The site on protein GlcG, from Arthrobacter, offers a binder few large side chains to grip. Its helical surface is rich in alanine, with some valine and isoleucine, a couple of glutamates and a run of threonines leading into a loop. The chemical problem is to cover those small nonpolar groups closely while accommodating the charged and polar ones beside them.

Target sequence: MYERPTLSHEAASGIMQAVLGSTHHQNGAPAGVACAIVGSLGELIAFGAQDGCGALPRKLASRKAYTSLILRRTTTEVKAAVDAGQIDMDRLNDPELAPMPGGAPLLVDGVIVGAIGISGLPPADDAAIAEEAAAAFNVTTTGSAASQTMQ

Starting binder, a 64-residue minibinder: MDEVKKLGKEIVKEHPGLSERAKKFLADMLAFISVLFKFVKPSEREKRLKRIKKKLLKKLKKYN

Predicted structure:
Amino acid sequence: MYERPTLSHEAASGIMQAVLGSTHHQNGAPAGVACAIVGSLGELIAFGAQDGCGALPRKLASRKAYTSLILRRTTTEVKAAVDAGQIDMDRLNDPELAPMPGGAPLLVDGVIVGAIGISGLPPADDAAIAEEAAAAFNVTTTGSAASQTMQ
Amino acid sequence: MDEVKKLGKEIVKEHPGLSERAKKFLADMLAFISVLFKFVKPSEREKRLKRIKKKLLKKLKKYN
Repeated sequence: MYERPTLSHEAASGIMQAVLGSTHHQNGAPAGVACAIVGSLGELIAFGAQDGCGALPRKLASRKAYTSLILRRTTTEVKAAVDAGQIDMDRLNDPELAPMPGGAPLLVDGVIVGAIGISGLPPADDAAIAEEAAAAFNVTTTGSAASQTMQ
Repeated sequence: MDEVKKLGKEIVKEHPGLSERAKKFLADMLAFISVLFKFVKPSEREKRLKRIKKKLLKKLKKYN
């Protein structure tokens, strides 16, 4: 057994609330986005969805997060690799994978501690939200936002 | 919390030529950072804000 940084429930919930609180149409209505945060083992830590979010985006948000975690890159990059024939999704044979933009890994000091998944908007918008939230997490944290043994 | 808001105002004031795309990126980043900054120890916040500012300015170059 070895110790590694982990993503705390509080940090995951904070990221999710920031996404869900800030994502609106120009008229102020909720965009209908789902947000999922998974930890380093792929476990769902936090999930939320705005009013009006359909059933499919709710399922896809967690799958995008999982995909980003497992393949260690944004799902925009995963999709590009699949399109280029560099990743064969059929050989991976994992029905939980969704190689669709909107997933991004969460890092502490270069170590992946989890991932975020966003679904419910056009793919580029899902990706922008996920990647901006992840970038903010990555620039802010130095082990203090991740769950440590003492948390 | 107010420290992250002050940082945002400082960046905009110091860089009046930022594009609308860059300003939107900055605003979105600061909203997320404000939430996450609560997990930074109070004694480390000043130092961390300086590092965050440096990293944000580096990222803003790509959006301008």

All structures and binding outcomes described here came from computation, and none was measured.

At the start, the binder's second helix laid Met29, Phe32, Ile33, Val35, Leu36 and Phe39 across the target's helices, while its third helix brought Arg48, Ile52 and Lys55 to target residues 139 to 142. Each design mutated the baseline, meaning the best binder so far, and was compared with it.

## Design 1: positions 32 and 51

F32N+R51M was predicted to be harmful. Binder Phe32 had covered target Ala18, Val19, Glu132, Ala133 and Ala136, whereas Arg51 only grazed target Thr142. The mutant had no reliable bound pose. Putting a polar amide on a largely nonpolar patch was the likelier cause, though the mutations were not tested separately.

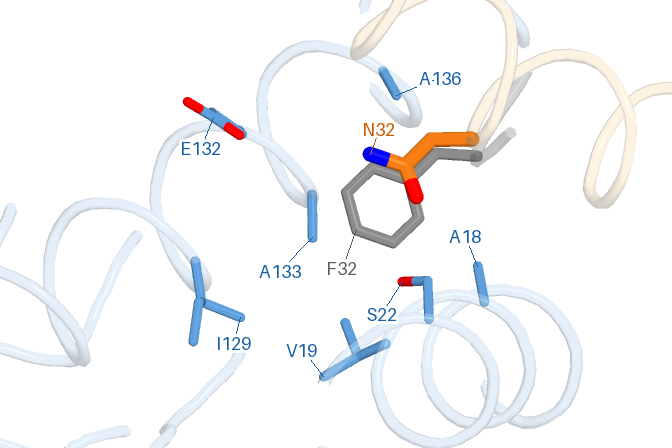
F32N near target Ala18, Val19, Glu132 and Ala136, with the old side chain gray, the new one orange and target residues blue. Only one of the repeated predictions is pictured each time, with dashes for its possible hydrogen bonds; the text counts only contacts that most of the models share.

## Design 2: position 36

L36V scored below the baseline. Binder Leu36 had rested against target Ile15, Ala136, Phe137 and Thr140, and with valine the binder could not be placed with confidence. Valine is a carbon shorter and may have reached too little of that surface in this setting.

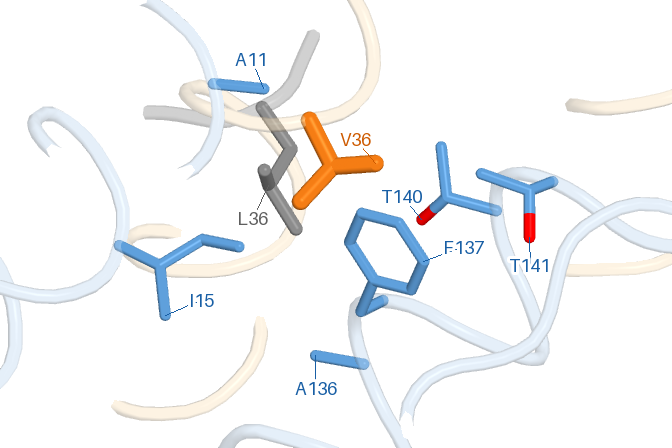
L36V with target Ile15, Ala136, Phe137 and Thr140.

## Design 3: positions 32 and 36

F32E+L36F was disfavored by the calculation, and no dependable complex emerged. Binder Glu32 would bring a negative charge to the nonpolar patch beside target Glu132, while Phe36 would need room for a ring near target Ile15 and Phe137. Either could have spoiled the fit.

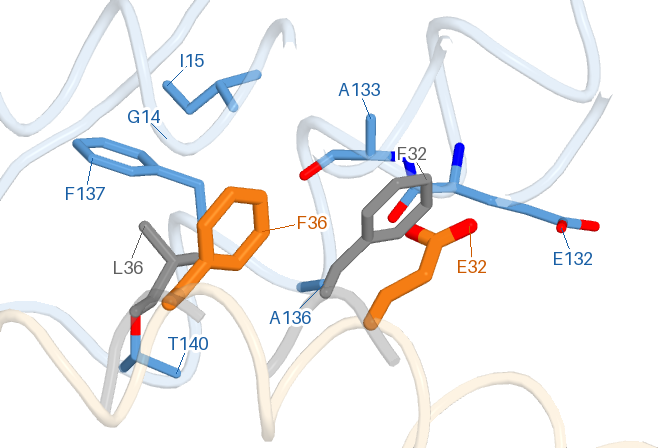
F32E+L36F with target Ile15, Glu132, Ala136 and Phe137.

## Design 4: positions 51 and 59

R51A+K59Q was predicted to be neutral. Binder position 51 gave up its faint touch on target Thr142, and Gln59 skimmed target Ala135 and Val139 as the lysine had. Binder Phe39 picked up target Gly14. Neither positive charge appeared to contribute much, and the starting binder remained the baseline.

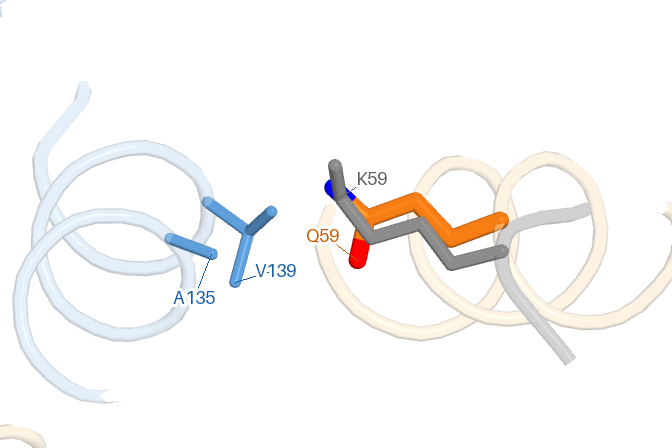
K59Q beside target Ala135 and Val139.

## Design 5: positions 33, 39, 48 and 59

The calculation disfavored I33V+F39W+R48H+K59R. Binder Ile33 had packed against target Ala136 and Val139, Phe39 against target Glu10 and Ala11, and Arg48 had hydrogen-bonded to the target's Thr140 backbone. The mutant's placement was too uncertain to show new contacts. Histidine's shorter reach or tryptophan's bulk might have been responsible.

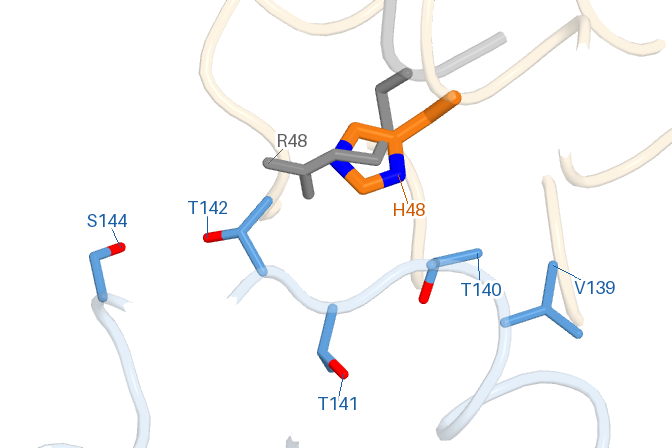
R48H near target Thr140, Thr141 and Thr142.

## Design 6: positions 29, 39, 47 and 51

M29L+F39E+K47E+R51S was predicted to be beneficial and became the baseline. Binder Leu29 lay against target Glu132 and Ala135, where methionine had covered Ala135 and Ala136. Binder Glu47 and Ser51 made no lasting target contact. Elsewhere, binder Asp28 gained packing with target Glu132, Leu36 reached target Gly14, and Lys55 formed a salt bridge to target Asp109.

Binder Glu39 traded the ring's packing for a position near the like charge of target Glu10, which hardly explains a gain. The combination may have seated the helices better, but no single mutation could be credited.

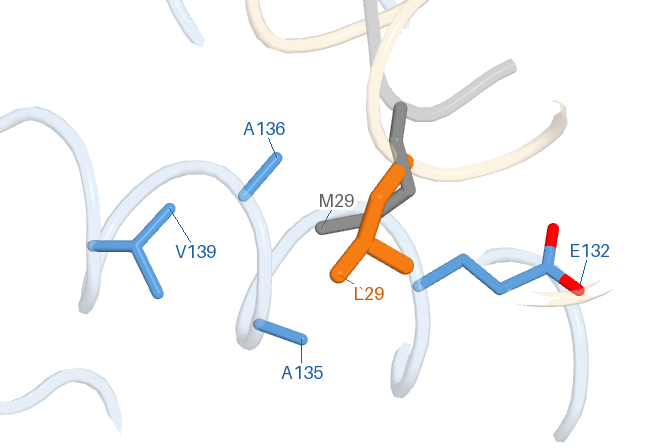
M29L with target Glu132, Ala135 and Ala136.

## Design 7: positions 32 and 52

F32L+I52A scored far below the baseline and left no trustworthy pose. Binder position 32 stayed nonpolar but changed shape over the patch around target Ala133 and Ala136. Alanine at binder position 52 removed most of the side chain that had leaned on target Thr140. Their shares of the loss were unresolved.

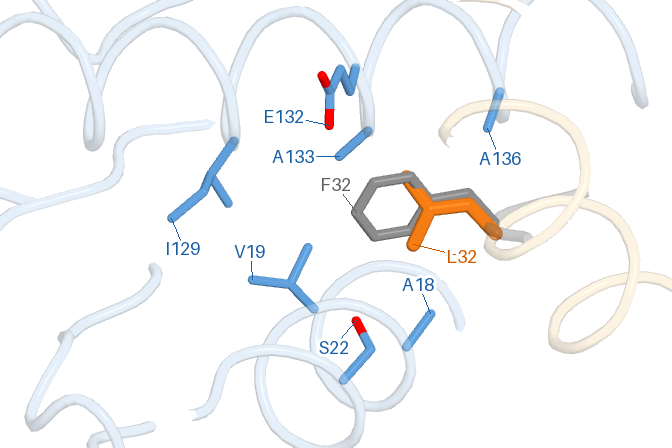
F32L with target Ala18, Val19, Ala133 and Ala136.

## Design 8: positions 25 and 28

F25L+D28R was favored by the calculation and was carried forward. Binder Asp28 had held a negative charge close to target Glu132, and Arg28 formed a salt bridge there instead. Binder Leu25 also packed against that glutamate, where phenylalanine had made no steady contact.

Binder Glu39 gained packing with target Glu10, while Lys55 lost its bridge to target Asp109 and Lys59 left target Val139. Turning repulsion into attraction is an appealing explanation, although the leucine may have mattered too.

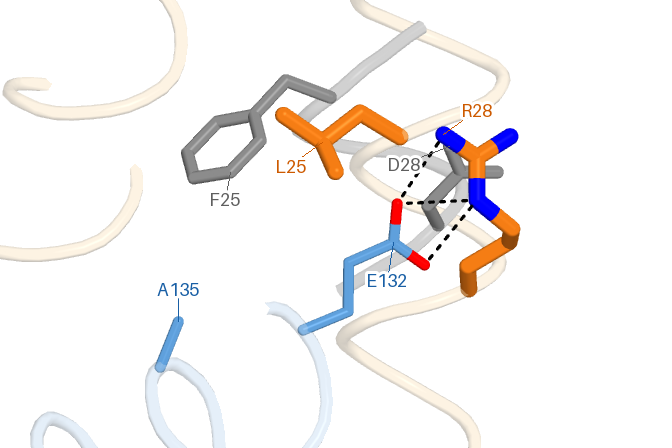
F25L+D28R beside target Glu132 and Ala135.

## Design 9: positions 25 and 48

L25F+R48K was predicted to be strongly deleterious. The restored binder Phe25 still touched target Glu132, and Lys59 regained target Val139. Binder Lys48, however, only brushed target residues 140 to 143, without arginine's hydrogen bond to the Thr140 backbone. Lysine keeps the charge but has less reach and no flat, multi-donor guanidinium group. That lost bond was the clearest suspect, though the position 25 reversal could have contributed.

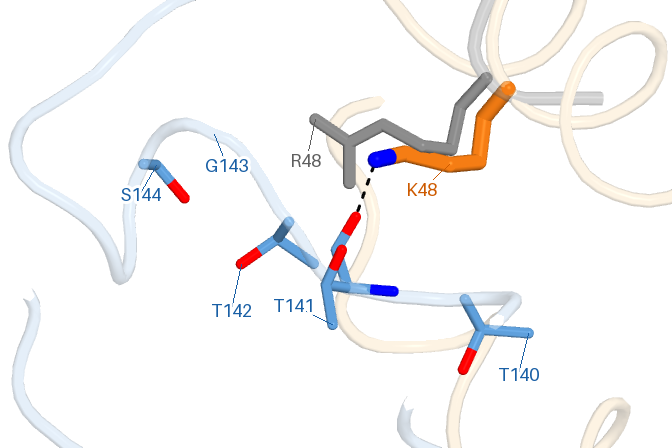
R48K alongside target Thr140, Thr141, Thr142 and Gly143.

## Design 10: position 52

On its own, I52L scored far below the baseline. Binder Ile52 had packed against target Thr140, and the leucine version had no credible docked arrangement. The two residues are isomers, so shape probably mattered here: isoleucine branches nearer the backbone, which may suit the threonine or the packing between the binder's own helices.

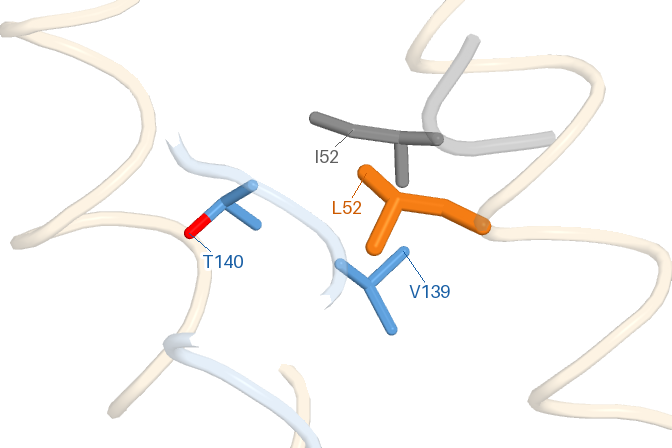
I52L next to target Val139 and Thr140.

## Design 11: positions 28, 29, 37 and 39

R28K+L29Q+F37L+E39D was heavily disfavored by the calculation. Binder Lys28 kept the salt bridge to target Glu132 but lost arginine's packing. Gln29 exchanged leucine's packing there for hydrogen bonds to the target's Glu132 and Ala136 backbone, and lay against Ala135 and Ala136. Binder Leu37 made firmer contact with target Thr140, while Asp39 drew back from target Glu10. Binder Leu25 and Lys59 lost target Glu132 and Ala135, respectively.

The new hydrogen bonds evidently did not compensate, perhaps because helical backbone groups already have partners. Looser packing around target Glu132 was one possible cause.

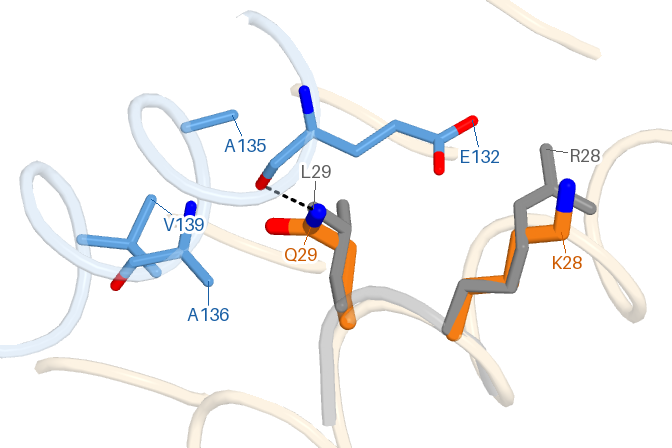
R28K+L29Q with target Glu132, Ala135 and Ala136.

## Design 12: positions 36 and 55

L36V+K55Q was predicted to be helpful, making it the next baseline. Binder Val36 kept target Ile15, Phe137 and Thr140 but let go of Ala136. Gln55 stayed on target Val139 without lysine's hydrogen bond to Thr142. Binder Phe37 settled against target Thr140 and Glu39 hydrogen-bonded to target Ser8, while Arg28 and Glu39 lost packing with their neighboring target glutamates.

L36V alone had scored below the starting binder. The intervening mutations may have changed the room needed at position 36, or K55Q may have supplied the gain.

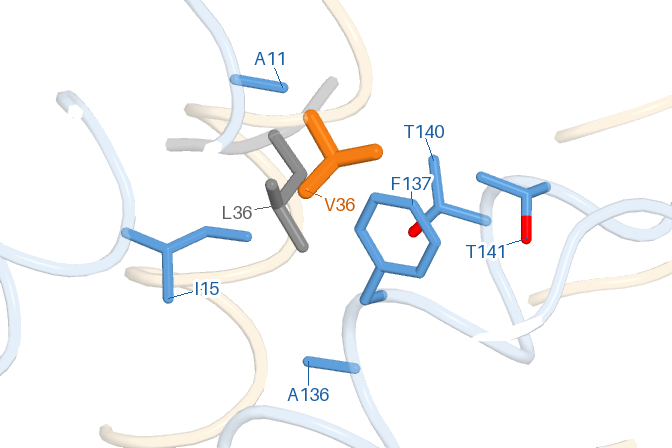
L36V among target Ile15, Ala136, Phe137 and Thr140.

## Design 13: positions 25, 32, 48 and 51

L25A+F32M+R48M+S51M was predicted to be very harmful, with no convincing bound structure. Alanine shortened the binder side chain that had met target Glu132, and flexible methionine replaced the ring over the target's nonpolar patch. Binder Met48 could not donate arginine's hydrogen bond to the target's Thr140 backbone, while position 51 had been marginal. The result fitted a role for Arg48 without isolating it.

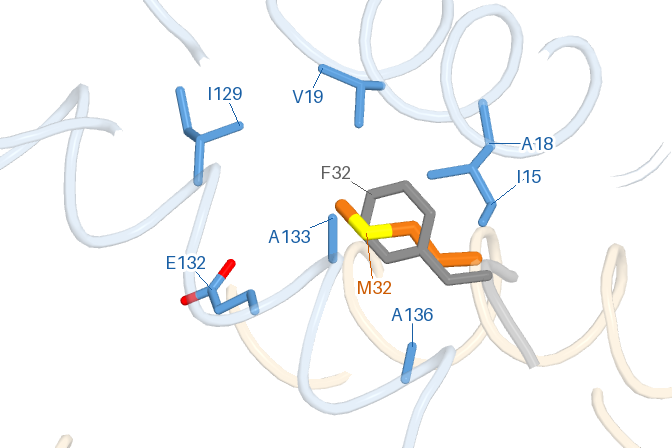
F32M with target Ala18, Val19, Ala133 and Ala136.

## Design 14: position 32

F32V scored above the baseline and replaced it. Binder Val32 kept target Ala133 and Ala136, gave up Ala18, Val19 and Glu132, and reached Ile15. As the only mutation, it earned the credit: a compact, branched side chain may have let the helix nestle closer. Leucine and methionine had appeared only alongside other mutations, so their own effects here remained unknown.

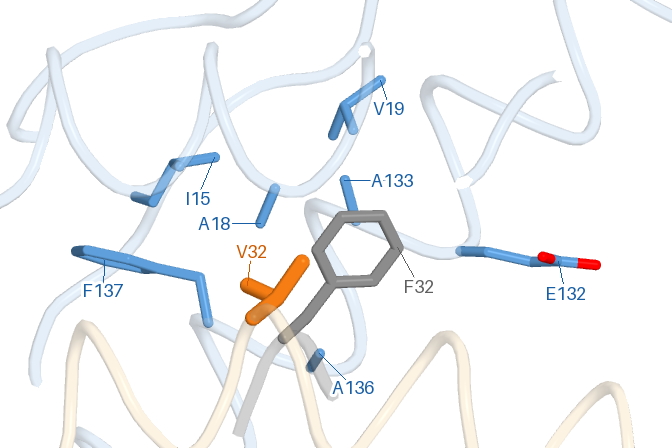
F32V with target Ile15, Ala133 and Ala136.

## Design 15: positions 33, 43, 46 and 53

I33V+S43G+E46P+K53E was predicted to be harmless, with no real gain, and the baseline stood. Binder Val33 held target Ala136 but lost Val139, which binder Ile52 picked up, possibly making good the loss. The other mutated positions had no consistent target contact before or after.

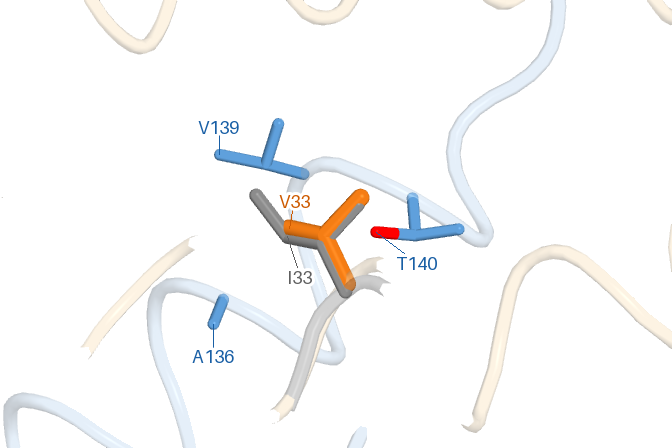
I33V near target Ala136, Val139 and Thr140.

## Design 16: position 33

The calculation disfavored I33S. Binder Ser33 hydrogen-bonded to target Thr140 but abandoned isoleucine's packing on Ala136 and Val139. Binder Ile52 reached target Val139 and Lys59 reached target Ala135, yet these did not offset the change. Since valine had been tolerated, nonpolar cover for target Ala136 seemed worth more than the hydrogen bond.

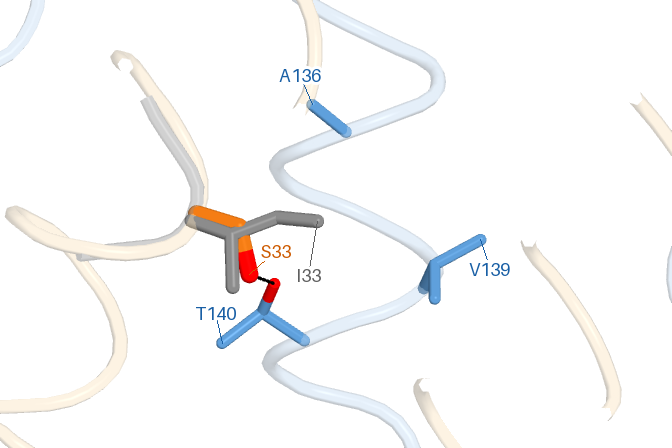
I33S beside target Ala136, Val139 and Thr140.

## Design 17: position 31

A31I was predicted to be neutral and was not kept. Binder Ile31 packed against target Ala18, which alanine had only skimmed, and Gln55 gained a hydrogen bond to the target's Val139 backbone. The added contacts did not explain the flat result.

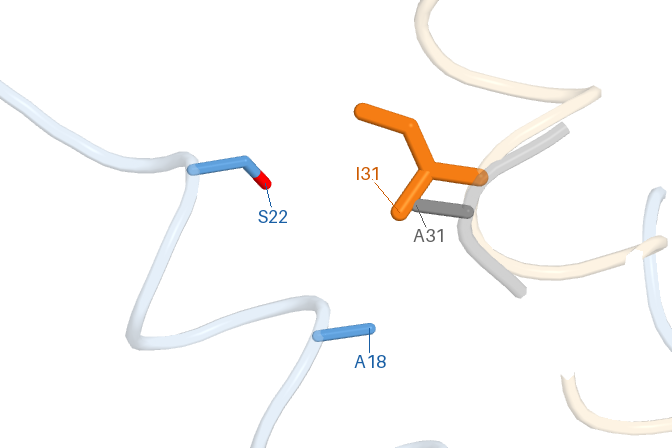
A31I with target Ala18 and Ser22.

## What this target wants

The best binder overall was design 14, carrying F25L+D28R+M29L+F32V+L36V+F39E+K47E+R51S+K55Q. It scored far above the start, and its interface was predicted with confidence.

Final sequence: MDEVKKLGKEIVKEHPGLSERAKKLLARLLAVISVVFKEVKPSEREERLKSIKKQLLKKLKKYN

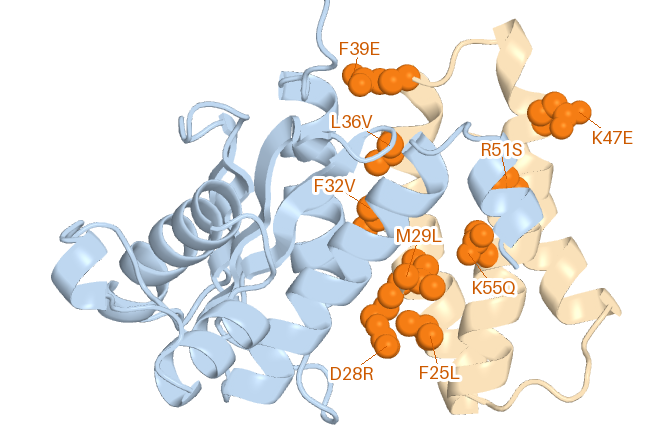
The final complex, with the target pale blue, the binder pale orange and side chains that differ from the start shown as orange spheres.

The predictions favor a compact nonpolar face on the binder's second helix. Val32 and Val36 share target Ile15, with the first also covering Ala133 and Ala136 and the second Phe137 and Thr140, although valine at 36 appeared in a gain only after other changes. Binder position 33 needs a nonpolar side chain over target Ala136. Val35 and Phe37 extend the face toward target Gly14 and Thr140.

Around target Glu132, the favored combination is binder Arg28 for a salt bridge, with leucines at 25 and 29 for packing. On the third helix, the predictions favor Ile52 against target Thr140 and Arg48 bonding to the backbone of target Thr140 and Thr142. Every design that replaced this arginine scored lower, though always with other mutations present. At the edges, binder Glu39 meets target Ser8 and Gln55 rests on target Val139, while positions 31, 51 and 59 appear more forgiving.

The calculations argue against polar side chains at binder positions 32 and 33, and against a negative charge facing target Glu132. They also caution against treating leucine as interchangeable with Ile52 or lysine with Arg48, and against giving up nonpolar packing just to add a hydrogen bond.